# Editing a nanobody against a phage head-tail adaptor

The surface this nanobody covered combined strands rich in glutamate, lysine and valine with a neighbouring, largely polar loop. It belongs to a putative SPP1-family phage head-tail adaptor from Bacillaceae. All structures and binding changes here came from computational predictions, and none was measured.

Target: MNIGRLKHRISLIEEVQTETTNGFKQKEWVEVKKTWSDIHTYQRSKKVENDKEFEEVTIVFTLRYQTINKNHRIRYQGKDFIIQSVQDKTFEKRFLEVSASEVV

Starting nanobody: QVQLVESGGGLVQAGGSLRLSCAASGSTVSGNSMGWYRQAPGKQRELVATIFSDGDTFYADSVKGRFTISRDNAKNTVYLQMNSLKPEDTAVYYCRHDDDTTYYGPLYWGQGTQVTVSS

Structure prediction before any mutation:
């Protein structure tokens, strides 16, 4: 495991209801937590949908151990990522590897 | 285990002020994101304000300029100062804390404190 410095700032986001200044209710993805992360582009994979091929890129975020749940997505540099898996590969409760795919 | 106890709610006239408190135990407020949510009867719970571990804040547009979230690390307490209250602010207000000890752990919520704003 590469225990390098976690130097990228990322956000955990959730879909929440908020109220606008006009009183209108809306659902939006808002930052609920910020954390430091290391980032790797892991693999490009081919995905077949309706008999067409396209590429999907998986990003692996390495975070310090913390709460991540099913309702979270990751926001980084203005892009949102759907979490595919969360792993504590060493079972030491020190780091999490979070695999995620960009929302297109 | 984390416990959150809200206080400071009550009945207030429109235009008035209240300060809500959320005292935390079992975890610290200083290293975590803490949030205030509210829920009116028959409505969905909605985000009001968040204070992040780095001190940045977020406010829903409907409360921006009127509400202020803050924390006191020595008292392990998060506050919501609510000014210029309107009848539309009437709700049960909940404090929220993410569990920082497990990655699939539960979100911690307080029991809620009622805020009622009369016209």
């Amino acid at each position: 495991m590469n225990i390098g410095r976690l130097k990228h700032r990322i956000s955990l986001i959730e879909e929440v209801q908020t109220e606008t200044t006009n009183g209108f209710k809306q659902k939006e993805w808002v930052e609920v937590k910020k954390t430091w992360s290391d980032i790797h582009t892991y693999q490009r994979s081919k995905k077949v949908e309706n008999d067409k091929e396209f590429e999907e890129v998986t990003i692996v975020f390495t975070l310090r151990y913390q709460t991540i749940n099913k309702n979270h997505r990751i926001r980084y540099q203005g892009k949102d990522f759907i979490i595919q898996s969360v792993q504590d590969k060493t079972f030491e409760k020190r780091f999490l590897e979070v695999s995620a795919s960009e929302v297109v | 285990q984390v416990q959150l106890v809200e206080s400071g709610g009550g009945l207030v006239q429109a235009g008035g002020s209240l300060r809500l408190s959320c005292a935390a135990s079992g975890s610290t407020v200083s290293g975590n994101s803490m949030g205030w949510y509210r829920q009116a009867p028959g409505k969905q719970r909605e985000l009001v304000a968040t204070i992040f571990s780095d001190g940045d804040t977020f406010y829903a547009d409907s409360v921006k300029g009127r509400f202020t979230i803050s924390r006191d690390n020595a008292k392990n307490t998060v506050y919501l100062q609510m000014n210029s209250l309107k009848p539309e602010d009437t709700a049960v207000y909940y404090c929220r804390h993410d569990d920082d000890t497990t990655y699939y752990g539960p979100l911690y919520w307080g029991q809620g404190t009622q805020v009622t704003v009369s016209s």

Numbering runs sequentially along each chain, without an antibody scheme. Edited residues are the binder's, and their contact partners are the target's. Each variant was compared with the template, the best design up to that point.

## CDR2 on the strand, CDR3 on the loop

The first variant was F52W/T101S. F52, in CDR2, lay against the target's E31–K34 strand, while T101, in CDR3, grazed Y65 and K93. The predicted complex appeared less stable than the template's. No reliable pose emerged, so the cause stayed unclear.

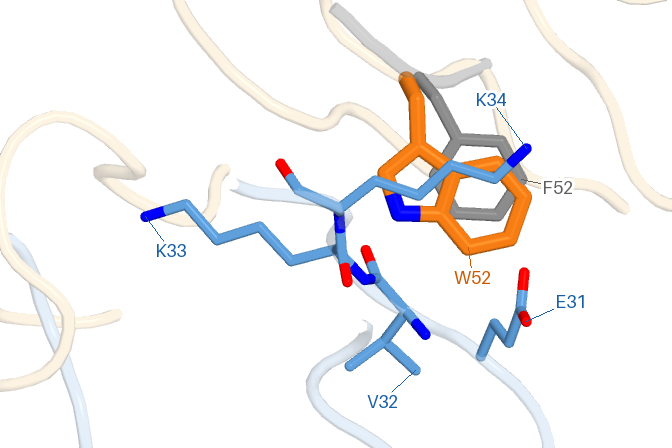
F52W overlaid on the earlier pose beside E31–K34, with the old side chain gray, the new one orange and target residues blue. Here and below, any dashes link polar atoms that lie close in one sampled model; the text counts only contacts that most of the models share.

F52Y/T102R added a hydroxyl to that ring and put a long cation at T102, whose backbone hydrogen-bonded to T67. Predicted affinity decreased. The model could not place this binder convincingly, and neither edit could be singled out.

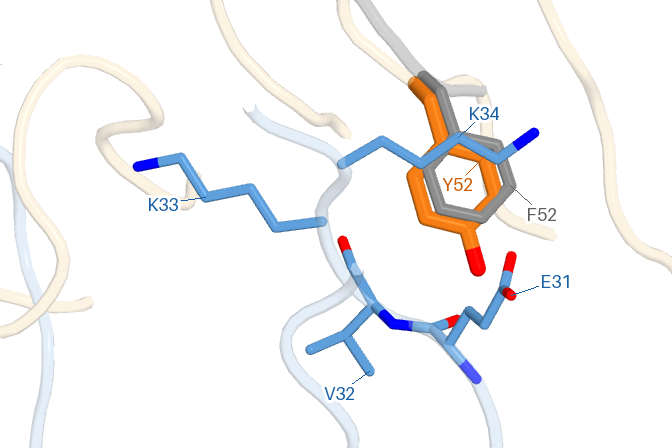
F52Y overlaid on the earlier pose near E31–K34.

F52W/Y103Q paired the larger ring with an edit at Y103, which nestled against Y65, V86 and L96 and shared a backbone hydrogen bond with I68. Computed affinity stood below the template's. The pose was uncertain, but glutamine would plausibly cover that hydrophobic patch less well.

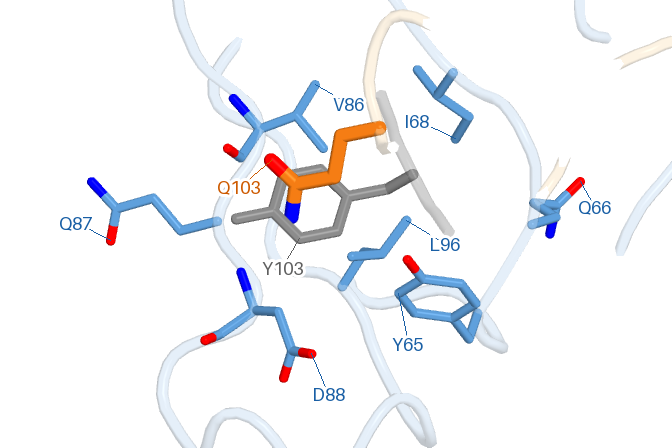
Y103Q with target Y65, I68, V86 and L96.

R96N/Y103W enlarged the same tyrosine and replaced the CDR3 arginine that formed a salt bridge with E14. The model's guess was that binding weakened. It offered no dependable pose, though a short, neutral asparagine cannot reproduce that charge pair.

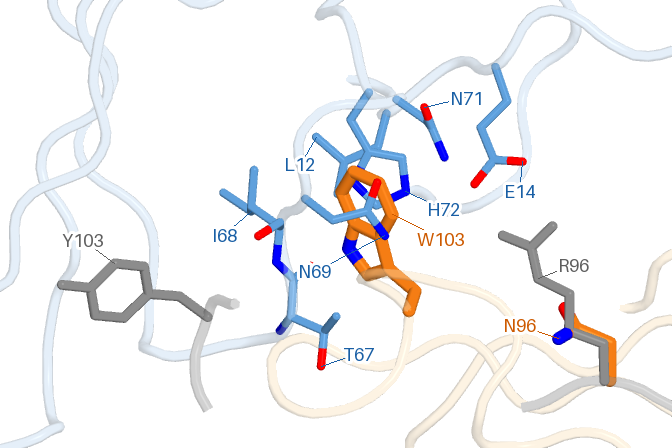
R96N/Y103W overlaid on the earlier pose near E14, T67 and I68.

D56E/Y104F lengthened the CDR2 aspartate paired with K34 and took the hydroxyl off Y104, which brushed I68 and V86. The modelled complex looked less stable. Both edits were conservative, and without a settled pose the loss went unexplained.

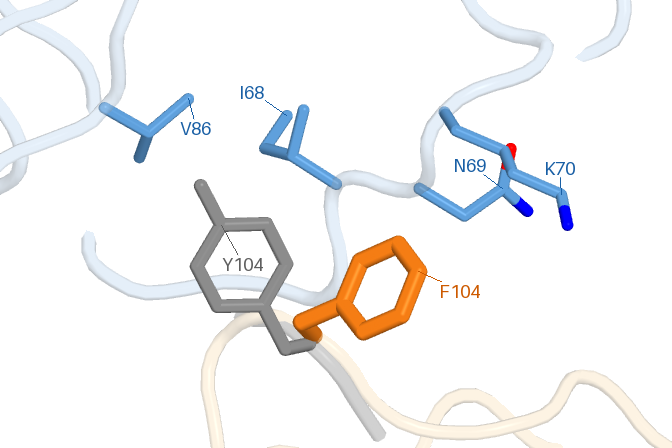
Y104F with target I68, N69, K70 and V86.

## The CDR3 tip and its neighbours

T101S/T102S removed a methyl from each of two threonines, one grazing Y65 and K93, the other bonded through its backbone to T67. This increased predicted affinity, and the variant became the template. Both serines kept those contacts, which therefore did not explain the gain. Perhaps losing the branched side chains let the loop settle more easily.

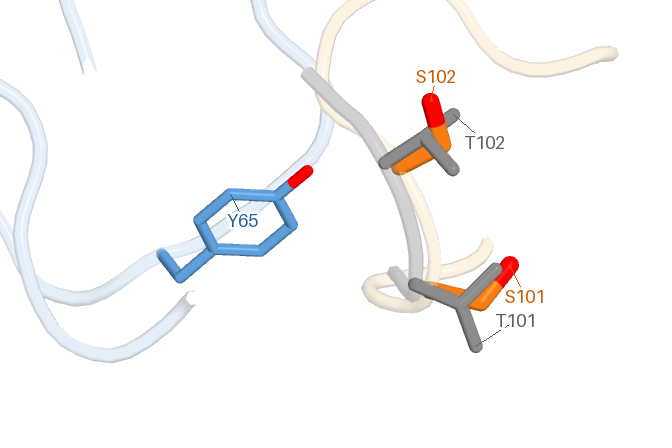
T101S/T102S beside target Y65.

F52W/Y104D enlarged the ring on the E31–K34 strand and put an acid at Y104, which now rested on N69. Predicted affinity fell far below the template's. No trustworthy pose resulted, but exchanging an aromatic for another aspartate in an already acidic CDR3 may have been costly.

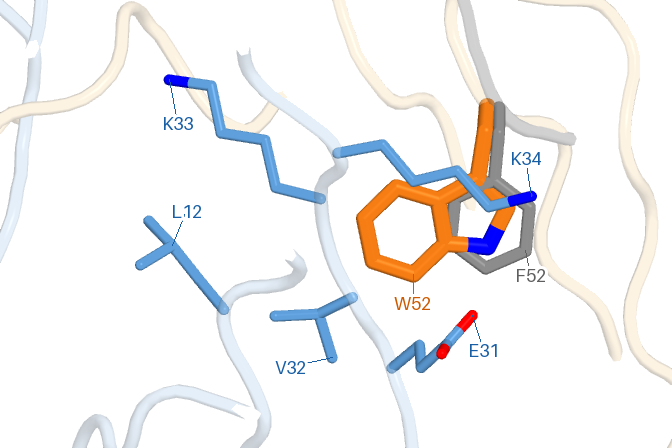
F52W overlaid on the earlier pose near L12 and E31–K34.

T50L/F52D altered two CDR2 positions: T50, in faint contact with V32, and F52, on the strand. The prediction was much weaker binding. The placement was unresolved, although aspartate would give up the ring's packing surface and bring a like charge near E31.

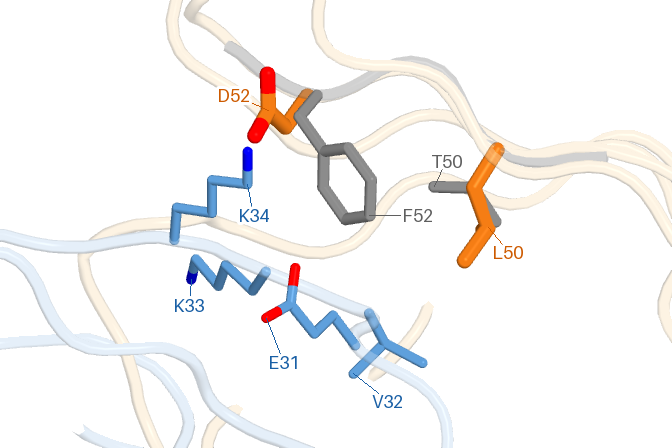
T50L/F52D overlaid on the earlier pose beside E31–K34.

S102V/Y104D replaced the serine bonded through its backbone to T67 and the tyrosine on N69. The computed complex appeared far less stable, with no clear pose. Y104D had now accompanied large losses with different partners, which cast suspicion on it without isolating it.

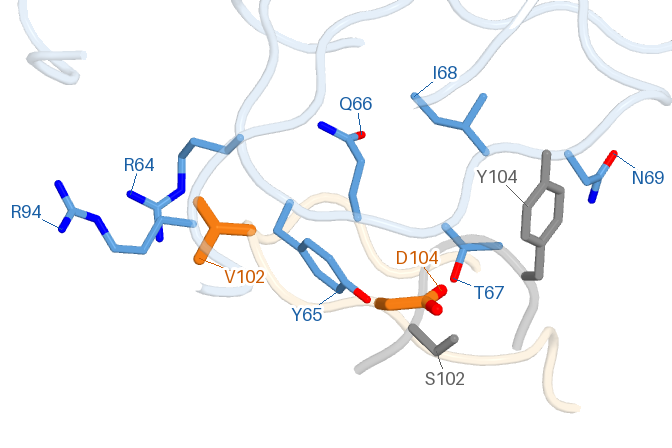
S102V/Y104D overlaid on the earlier pose along R64–N69.

R96N/D99L changed the arginine paired with E14 and a CDR3 aspartate whose backbone bonded to T67. Modelled affinity decreased sharply. The pose was indeterminate, and losing the salt bridge was again a possible cause.

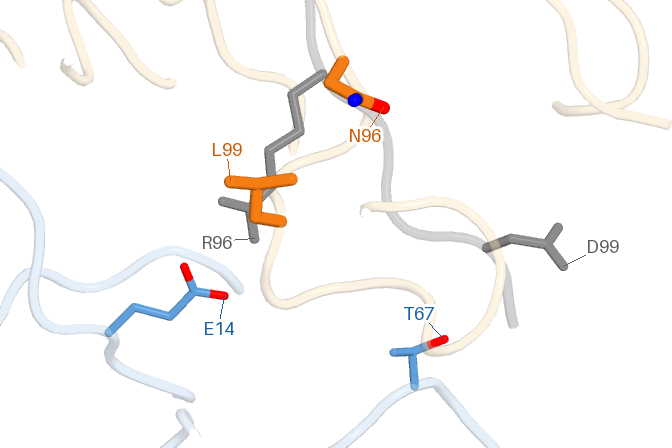
R96N/D99L overlaid on the earlier pose with E14 and T67.

## Aromatic contacts and the base of CDR3

F52E/Y103I replaced both the ring on the strand and the ring against Y65, V86 and L96. Predicted affinity stood below the template's. No firm pose was found, but isoleucine, though hydrophobic, lacks tyrosine's reach and flat face.

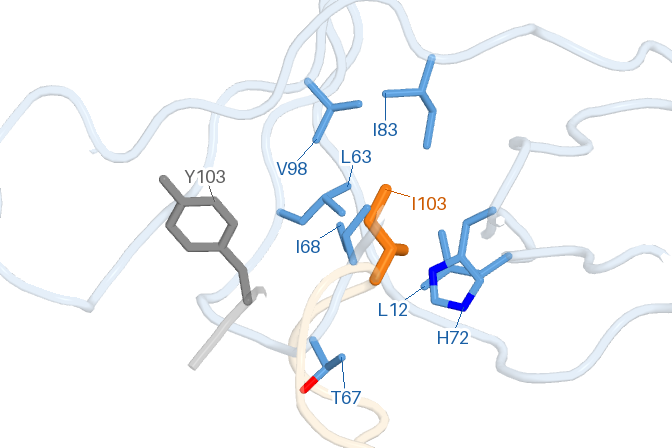
Y103I overlaid on the earlier pose near T67, I68 and H72.

F52W/L107G combined tryptophan at the strand-facing F52 with glycine at L107, a CDR3 residue with no lasting target contact. The model suggested much stronger binding, and this became the template.

The binder shifted. W52 lay against the target's K33, T35, R64 and Q66, where a broad indole could cover the aliphatic stretches of long polar side chains. G107 still made no steady contact. In the binder's framework, Y37 gained packing and a backbone-directed hydrogen bond with V32, and Q39 bonded to E28. The binder's S33, R38 and E46 lost their respective contacts with K33, E19 and Q17.

F52W had lost with every earlier partner, so tryptophan was no general solution. Glycine may have freed CDR3 to permit the new fit, but L107G was never tried alone.

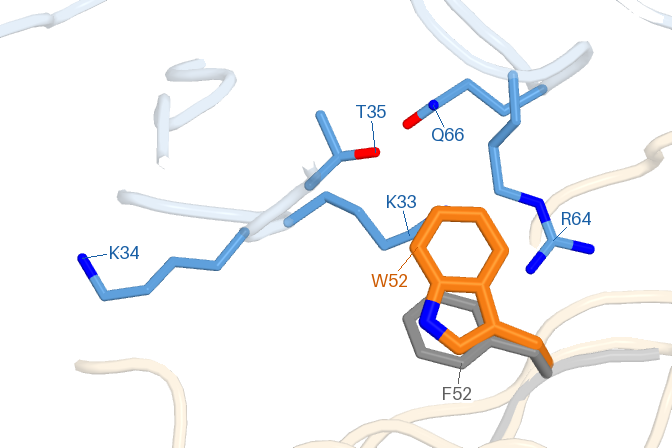
F52W with K33, K34, T35, R64 and Q66, the old binder overlaid on the new pose.

## CDR1, CDR2 and the loop around T67

S33T/Y104D changed two light contacts: the binder's S33, in CDR1, skimmed the target's K33, and Y104 skimmed I68 and N69. The predicted complex looked far less stable. Neither new residue held a contact, and the framework's Q39, Q44 and R45 all lost E28. Those distant losses suggested an effect on how the whole binder sat.

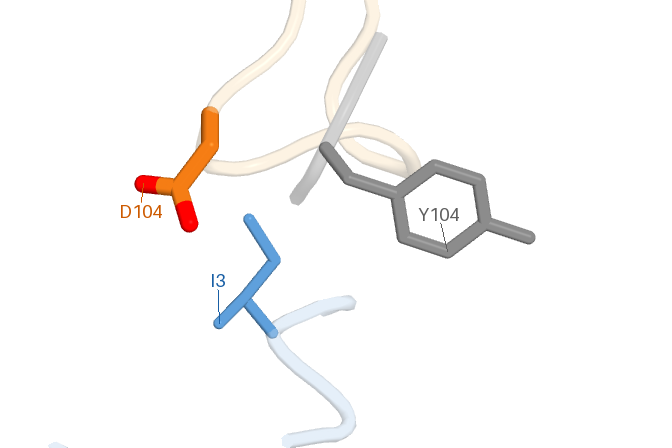
Y104D near target I3, the old binder overlaid on the new pose.

D100N/Y104A neutralized an aspartate hydrogen-bonded to both the backbone and side chain of T67, and trimmed the lightly engaged Y104. Computed affinity dropped steeply, and no credible pose remained. Asparagine is a weaker acceptor than aspartate, and Y104's ring may have helped shape CDR3.

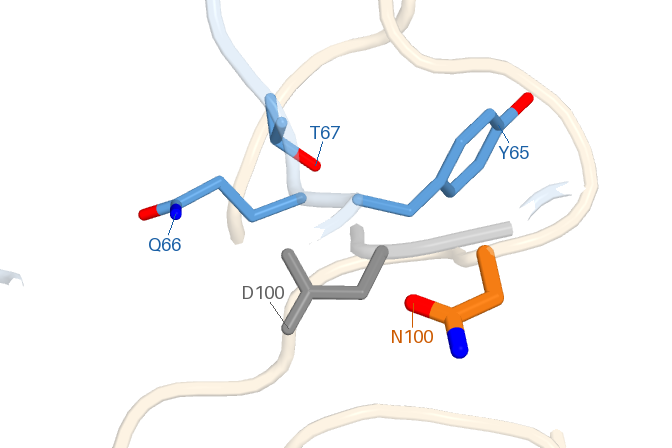
D100N beside target Y65, Q66 and T67.

S33W/F58Y enlarged the serine near the target's K33 and added a hydroxyl to F58, a CDR2 ring against R9 and K34. Modelled affinity stood far below the template's. The binder docked differently, with W33 on R94 and Y58 on Y65. Tryptophan's bulk may not have fitted the previous arrangement.

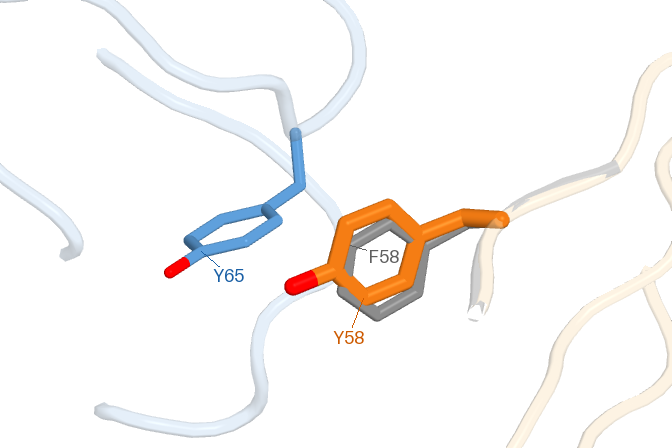
F58Y beside target Y65, the old binder overlaid on the new pose.

D98V/Y103F edited D98, which paired with K33 and touched T67, and Y103, which now added a hydrogen bond with V86's backbone to its packing. The model's guess was far weaker binding. The geometry was uncertain, but valine cannot form the salt bridge, and phenylalanine lacks the bonding hydroxyl.

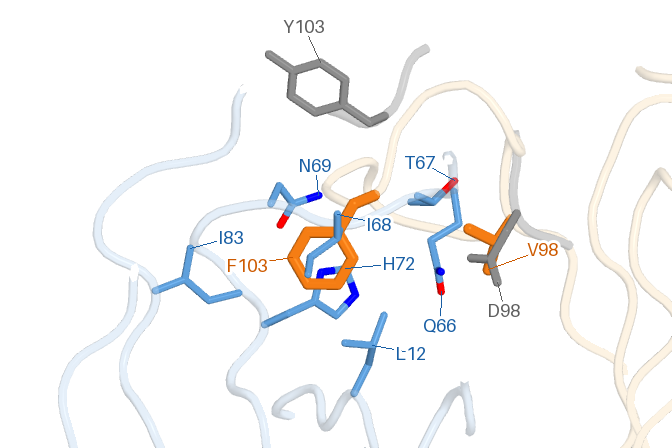
D98V/Y103F overlaid on the earlier pose near Q66–N69 and H72.

R96G/Y103F removed that hydroxyl along with the arginine that paired with E14 and leaned on V32. The predicted complex appeared much less stable, without a convincing pose. Either lost interaction could have contributed.

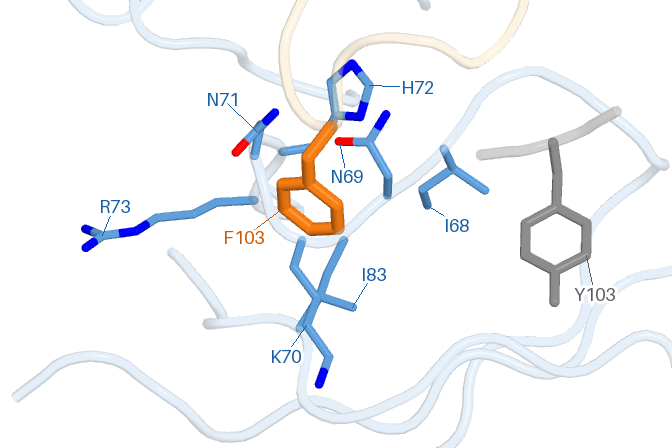
Y103F overlaid on the earlier pose near I68–R73 and I83.

S53D/S101G put an acid at S53, on the edge of R64, and glycine at S101, whose backbone bonded to K93. Computed affinity decreased greatly. No pose was well supported, so the reason was unclear, though glycine might have loosened the loop tip.

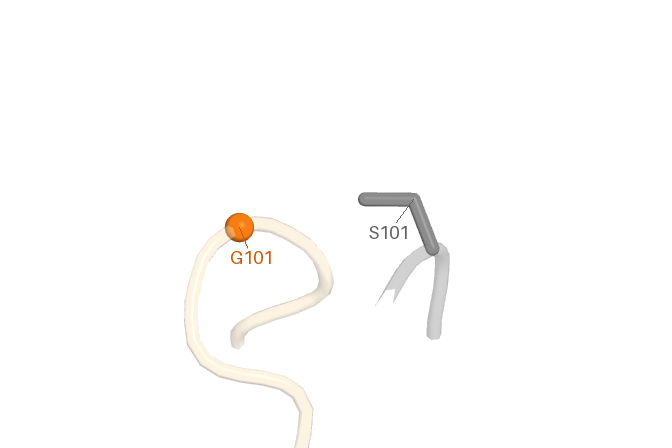
S101G overlaid on the earlier pose, with no target residue close enough to draw.

D100Y/S101T replaced the aspartate bonded to T67 and restored threonine at the position bonded to K93. Predicted affinity stood far below the template's. The pose was unreliable, but a bulky ring would be unlikely to reproduce the carboxylate's short-range bonds.

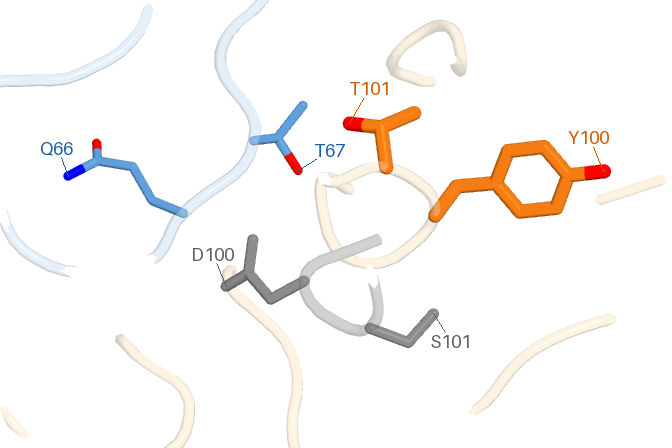
D100Y/S101T overlaid on the earlier pose beside Q66 and T67.

## The interface as a whole

The best design carried F52W/T101S/T102S/L107G. It was predicted to bind far better than the start, with moderate confidence in its interface.

Final nanobody: QVQLVESGGGLVQAGGSLRLSCAASGSTVSGNSMGWYRQAPGKQRELVATIWSDGDTFYADSVKGRFTISRDNAKNTVYLQMNSLKPEDTAVYYCRHDDDSSYYGPGYWGQGTQVTVSS

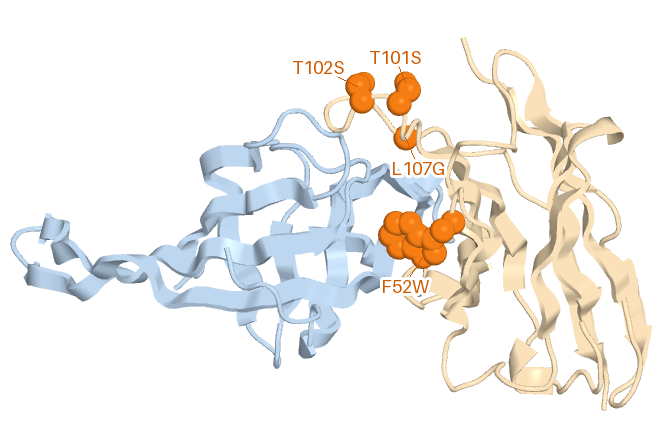
The final complex, with the target pale blue, the binder pale orange and changed side chains as orange spheres.

The predictions favored aromatic packing supported by well-placed charges. On the binder, that meant tryptophan at 52 together with glycine at 107, phenylalanine at 58 against R9 and K34, and tyrosine at 103 against Y65, V86 and L96. The binder's R96, D54 and D98 paired with the target's E14, R64 and K33, respectively, while D100 bonded to T67. Small serines were preferred as a pair at 101 and 102. The framework contributed too, with Y37 and W109 on the target's V32, and Q39, Q44 and R45 on its E28.

The predictions argued against acids at 52, bulk at 33, and replacing R96, D98, D100, Y103 or even the lightly contacting Y104. Every variant carried two edits, so these preferences for individual positions remain inferences.